# A nanobody against peptide-methionine (R)-S-oxide reductase

Our starting design is a nanobody that sits with all three CDR loops against its target, peptide-methionine (R)-S-oxide reductase from Rhabditida. Every structure and binding change here comes from a prediction, not a measurement.

The target: MKVLPPETYEVARNSGTEPAFSGAFDKFFEKGRYMCLCCGAELFNSDSKYWSGCGWPAFSKSIDNDLNIVRVPDNSHGMKRVEVKCKNCNAHLGHVFDDGPKETGERYCINSVCMAFEKAE

The starting nanobody: QVQLQESGGGLVQAGGSLRLSCAASGGSSNLPTMAWFRQAPGKAREFAAGIFTAKGRTDYEDSVKGRFTISRDNAKNTMYLQMNSLKPEDTAVYYCAADYVFDRRGWRRESGYDYWGKGTQVTVSS

Here is the predicted structure of the unmutated complex.
Amino acid sequence: MKVLPPETYEVARNSGTEPAFSGAFDKFFEKGRYMCLCCGAELFNSDSKYWSGCGWPAFSKSIDNDLNIVRVPDNSHGMKRVEVKCKNCNAHLGHVFDDGPKETGERYCINSVCMAFEKAE
Amino acid sequence: QVQLQESGGGLVQAGGSLRLSCAASGGSSNLPTMAWFRQAPGKAREFAAGIFTAKGRTDYEDSVKGRFTISRDNAKNTMYLQMNSLKPEDTAVYYCAADYVFDRRGWRRESGYDYWGKGTQVTVSS
């Protein structure tokens, strides 16, 4: 039937926002680096990507402890979440949660449409 | 499902110019890796130019370098190929290709791209 995915204004405002489990990087686990689509700032290493079952790409940690990520409290839609944005260009990326794998305890839930991927050589 | 639509092809005299466009729409249409391939009559489809927009990287097949310029308008999700100093040898069907993944080693290969347009004919008369 339906899953009620988390939504943000950036995702809701971009016509063609994909449903859960349909993003290009959702079931994608090749080695390489994820970067901000808008500015190329490096965000996540593929080594931190894991299957969370949430319907969007999930990462247990960012490159260099949020080197290029800023966290912003987000109380929209009646939920208490923490938005993550690109530090360099301020683009919305997704959210971070405290229910991640034991190694870090964190789950970055990131919209595929916000990222570009370069395959490792 | 992502759809790619080429436009701007046609007939032009040698030495002339054309500008091709490739608009991406539908699905997860965020496609940072894009390229133009071309297929001359009776030949295999071959790489002409490519772009990886997140890093601003471009690549060109030697025979078009200096004459063709690939670019992208990120706001419109549209790729362009400006073709100048056209030669009869440039006559081909030009295909837009795209992928979510950038692989530097596969940049010039058809296998590096999952999404393809239907092509647009460019004919250069002498």

We number each chain sequentially, without an antibody numbering scheme. In CDR1, N30 and P32 rest on target L37. In CDR2, F52, A54 and K55 gather around target M35. CDR3 runs along a target strand, with F102 making backbone hydrogen bonds to target F117 and K119. Each round mutates the best nanobody so far, the parent sequence.

## CDR2 and CDR3 along the target's strands

We begin with D103N. This CDR3 aspartate lies against target K119 and forms a salt bridge with it. From what the model says, the mutation likely diminishes binding, so we keep the parent sequence. Asparagine still touches the lysine, but the salt bridge is gone. With the size nearly unchanged, the lost charge is the probable cause.

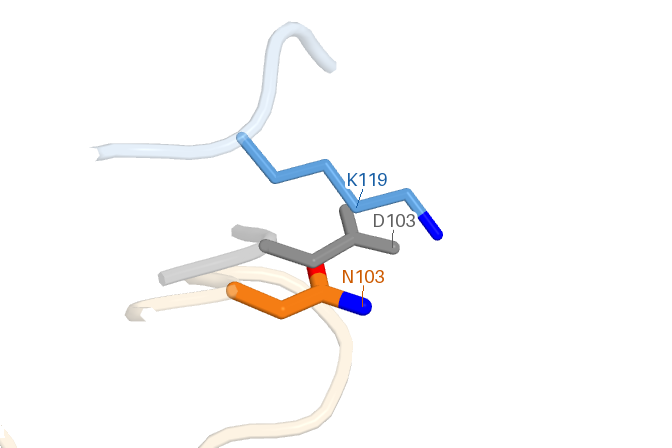
D103N beside target K119, with the old side chain in gray, the new one in orange and the target in blue. Each close-up shows one of several predicted models, with close polar atoms joined by dashes; the text follows the consensus of the predictions, so the two can differ.

Round two is L31F+A54G+Y100F. L31 has no steady contact, A54 touches target M35, and Y100 meets target A24 and F25. The predicted effect is reduced target engagement, and we discard the set. The pose shifts: F31 finds no partner, G54 trades its packing for a backbone hydrogen bond to target G40, K55 loses its own bond there, and F100 keeps only target A24. Thinner packing may be responsible, but we cannot single out one mutation.

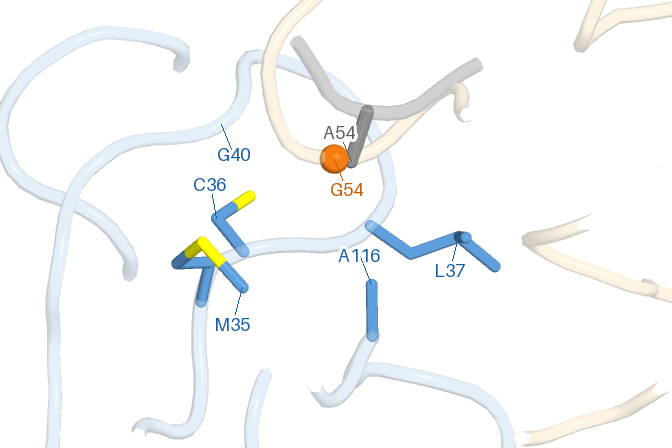
A54G near target M35, L37 and G40.

Now consider R57G+Y100F, where R57 forms a salt bridge with target E118 and Y100 covers target A24 and F25. This pair weakens predicted affinity and is dropped. F100 keeps both partners, but G57 has none, and in the shifted pose A54 leaves target M35 while K55 loses its hydrogen bond. Glycine may loosen CDR2, although Y100F, shared with the previous round, could also contribute.

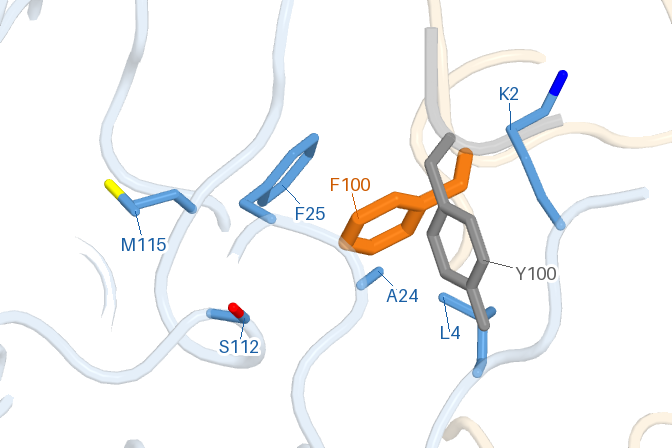
Y100F near target A24 and F25.

Next is A54P alone, replacing the alanine against target M35. Modelled binding is better than that of the parent sequence, so we carry it forward. The pose adjusts, and proline reaches target M35, L37 and A116. Its compact ring probably fills this hydrophobic patch while steadying the loop.

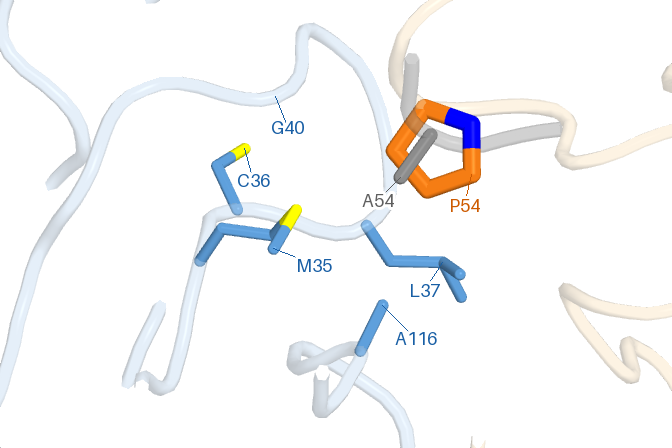
A54P among target M35, L37 and A116.

## CDR1 and the target's N-terminal end

S29F+G106T changes a CDR1 and a CDR3 residue, neither in steady contact with the target. The model suggests no effect on binding, and the parent sequence stands. Neither replacement gains a steady contact, which may explain why. Framework N77 picks up target P5, without evident benefit.

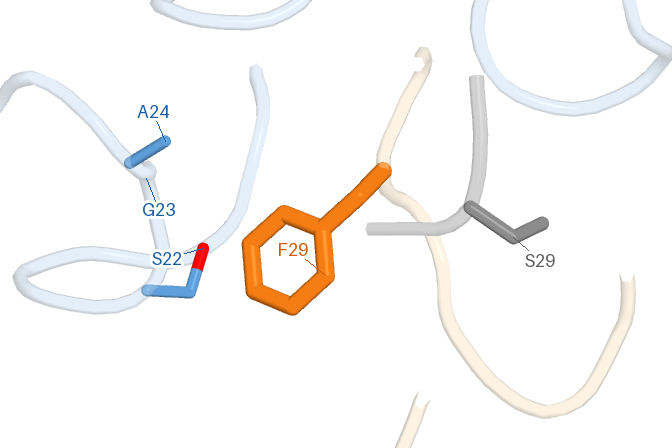
S29F near target S22, G23 and A24, with the old binder laid onto the new pose.

Round six is S29F+P32S. S29 has no steady partner, while P32 rests on target L37 and A116. Predicted engagement improves, and both mutations enter the parent sequence. In a shifted pose, F29 lies on target P5, P6 and E7, and S32 only grazes the proline's former partners. N30 gains a hydrogen bond to the backbone of target S112, while K55 loses its bond to target G40. Either the new aromatic contact or a freer loop could be responsible.

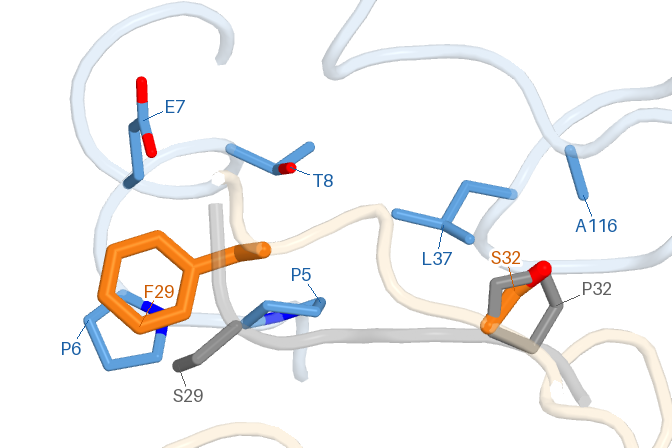
S29F+P32S near target P5, P6, E7, L37 and A116.

F29S then removes that ring from target P5, P6 and E7. Computed affinity stays about the same, and the parent sequence keeps F29. Serine merely brushes target L37 and V113, so the ring's contacts look dispensable. That points to P32S for the previous gain, perhaps because it lets N30 settle against the target.

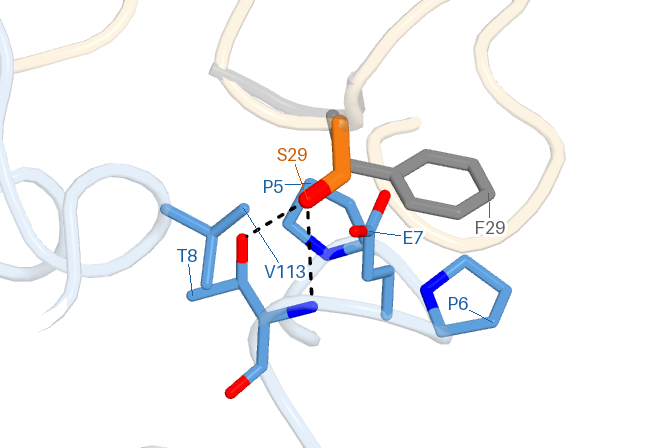
F29S near target P5, P6, E7 and V113.

## Across the three loops

Take N30R+T33I+F52R. N30 touches target L37 and V113 and hydrogen-bonds to the backbone of target S112 and M115. T33 has no steady contact, and F52 covers target M35 and A116. Predicted binding is far worse, and we reject the set. The model cannot place this variant reliably, so there are no contacts to read. Two long, charged side chains may suit these uncharged sites poorly.

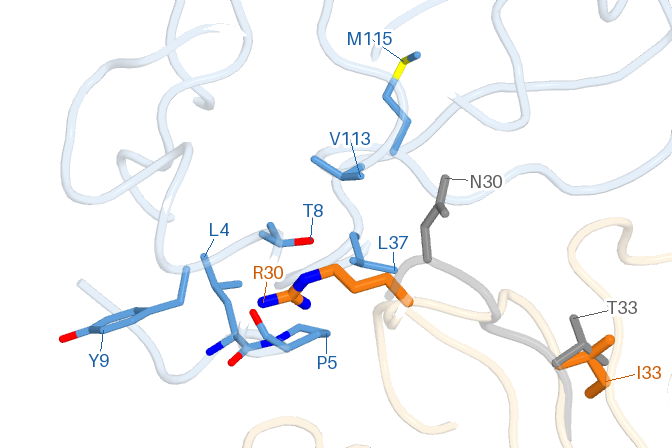
N30R+T33I near target L37, V113 and M115, with the variant laid onto the earlier design's pose.

R105S shortens the CDR3 arginine that lies against target E121. According to the model, binding is likely unaffected, and we retain R105. Serine hardly reaches the glutamate, suggesting that this contact at the end of the target chain contributes little.

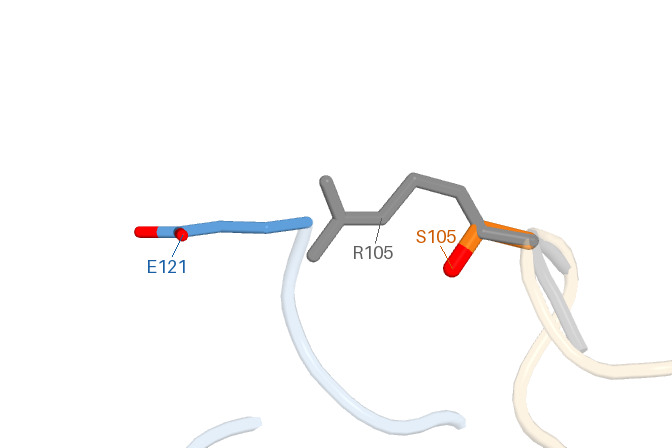
R105S beside target E121.

Now N30R comes alone, replacing the asparagine bonded to the backbone of target S112 and M115. Predicted engagement is reduced, so N30 stays. The pose moves, and arginine keeps only the contact with target V113. A short amide seems to fit hydrogen bonds that the longer side chain cannot reproduce. The drop is smaller than in round eight, so T33I, F52R or both probably added to that loss.

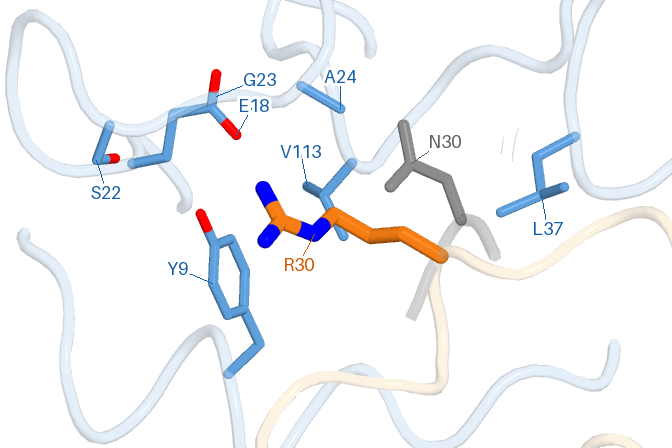
N30R near target A24, L37 and V113.

N30E+F102L+D103E changes that same asparagine, the phenylalanine that pairs with the target strand and touches target E118, and the aspartate against target K119. Predicted affinity weakens sharply, and none is kept. No dependable pose emerges. Disturbing CDR1 and CDR3 together may be too much, but their shares cannot be separated.

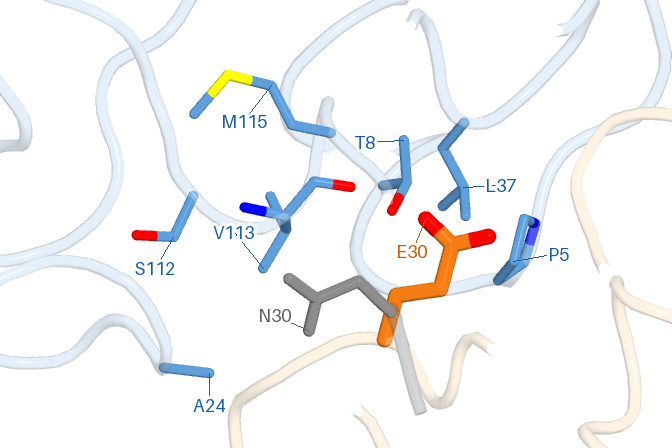
N30E near target S112, V113 and M115, with the variant laid onto the earlier design's pose.

In F29I+S32P, the old phenylalanine covers target P5, P6 and E7, and the serine lightly touches target L37 and A116. Modelled binding is worse, and we pass on the pair. I29 just grazes target E7, P32 meets target A116, and N30 loses its bond to target S112. Since the ring was dispensable earlier, the likelier cause is proline constraining CDR1 again.

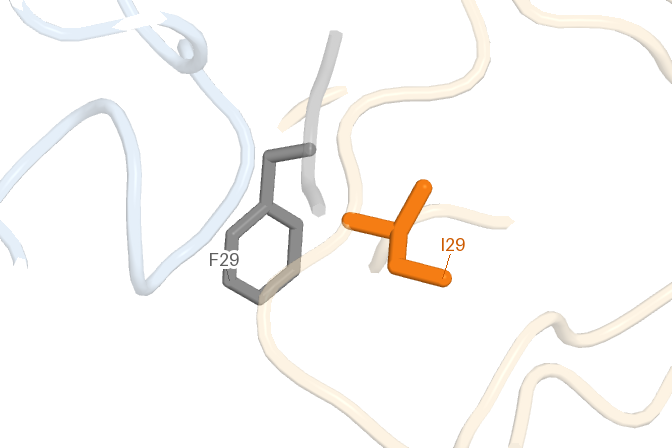
F29I with the old binder laid onto the new pose, and no target residue close enough to draw.

Round thirteen is F29V+F52L+P54L. F29 sits on target P5, P6 and E7, F52 on target M35 and A116, and P54 on those two plus target L37. From what the model says, binding likely falls a long way, so the parent sequence remains. V29 keeps target P5 and E7, L54 adds target G40, and S32 gains a bond to the backbone of target F117. But L52 has no steady contact, and R57 loses its salt bridge. Hydrophobicity alone seems insufficient here; shape probably matters too.

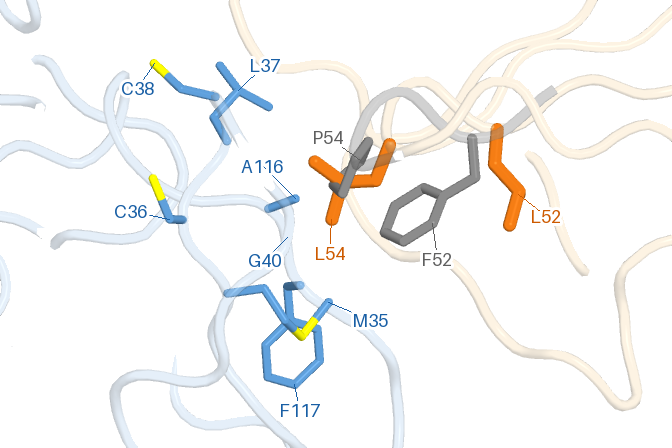
P54L+F52L near target M35, L37, G40 and A116.

F29S+G56S+D99S places three serines. F29 touches target P5, P6 and E7, while G56 and D99 have no steady contacts. Predicted engagement improves, and this becomes the parent sequence. S29 touches target E7, and the other two remain off the interface, so contacts do not explain the gain. F29S alone was neutral, which suggests that G56S, D99S or the combination acts through loop shape or charge.

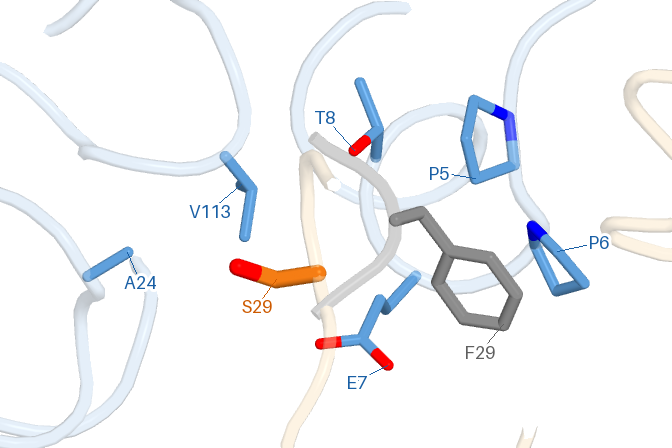
F29S near target P5, P6 and E7.

With S32R+R104K, we change a serine skimming target L37 and A116 and an arginine that now forms a salt bridge with target E118. Computed affinity is much weaker, and we drop both. The model finds no trustworthy placement. Arginine may crowd the hydrophobic patch, or lysine may miss the salt bridge's geometry.

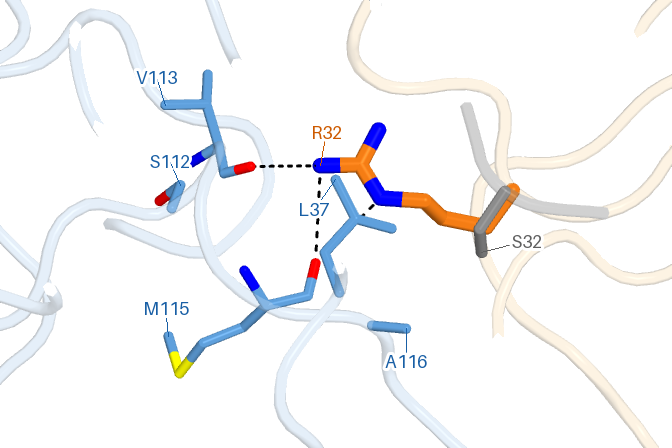
S32R near target L37, V113 and A116.

Then comes T53N+P54Y+R105I. T53 rests on target L37, P54 on target M35, L37 and A116, and R105 on target E121. Predicted binding is far below that of the parent sequence, which we keep. N53 loses contact, Y54 holds only target L37, and I105 stays on target E121. F52 also leaves target A116, and K55 leaves target C39. CDR3 gains contacts, including salt bridges from D103 and R104 to target K119 and E121, but these apparently cannot offset the disrupted CDR2 packing.

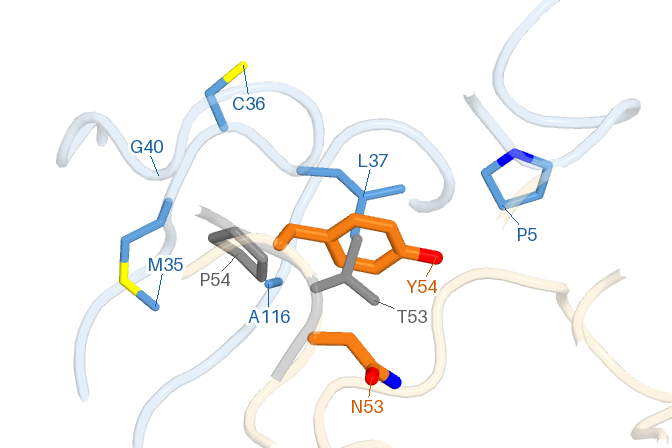
P54Y+T53N near target M35, L37 and A116.

S29F+N30Y replaces the serine on target E7 and the asparagine that touches target V113 and bonds to target S112 and M115. The model indicates diminished binding, so neither is adopted. F29 moves to target S22, G23 and A24, and Y30 lies on target P5 and L37. As with N30R, the hydrogen bonds disappear, and new packing does not seem to replace them.

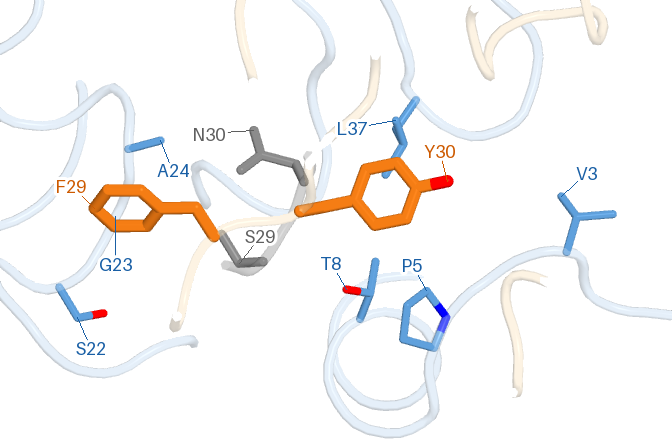
N30Y+S29F near target P5, S22, G23, A24 and L37.

R57Y replaces the arginine that forms a salt bridge with target E118. Predicted engagement is comparable, and the parent sequence is unchanged. Tyrosine makes no steady contact. K55 moves from target C39 to M35 and G40, Y100 picks up target F25, and T53 leaves target L37. The salt bridge looks dispensable or compensated, so its loss alone may not explain round three.

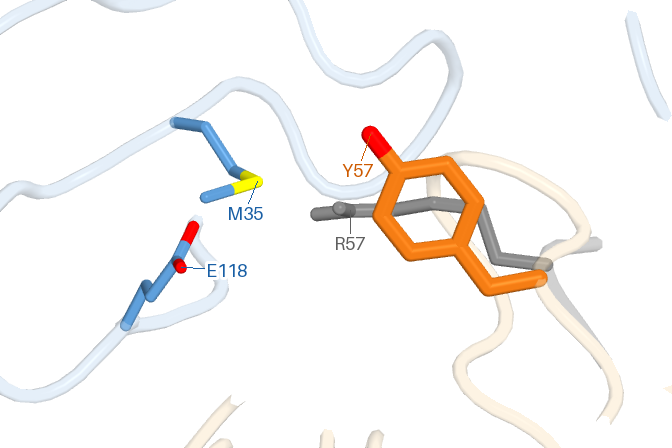
R57Y near target M35 and E118.

## The whole interface

The best design is the one from round fourteen: QVQLQESGGGLVQAGGSLRLSCAASGGSSNLSTMAWFRQAPGKAREFAAGIFTPKSRTDYEDSVKGRFTISRDNAKNTMYLQMNSLKPEDTAVYYCAASYVFDRRGWRRESGYDYWGKGTQVTVSS

It carries P32S, A54P, G56S and D99S. Its predicted binding is far better than at the start, with a confidently modelled interface that includes framework N74 and A75 against target V3 and L4.

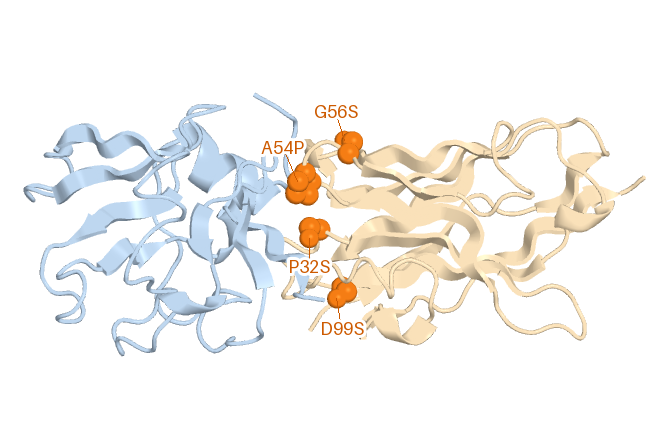
The final complex, with the target in pale blue, the binder in pale orange and side chains that differ from the start as orange spheres.

So what does this target want? The predictions favor a short amide at binder position 30, bonded to the backbone of target S112 and M115, and a small serine at 32. On the hydrophobic patch of target M35, L37 and A116, they favor a compact proline at 54 beside F52. In CDR3, the best design keeps V101 on target F28 and F117, F102 paired with the strand, and R104 at target E118, though none is tested alone. Aspartate is preferred to asparagine at 103, facing target K119.

Positions 29, 57 and 105 tolerate some substitution, and serines at 56 and 99 are supported only together. The predictions argue against long or bulky side chains at 30, proline at 32, and combinations that disturb CDR2's fit on the hydrophobic patch, even when they add contacts elsewhere.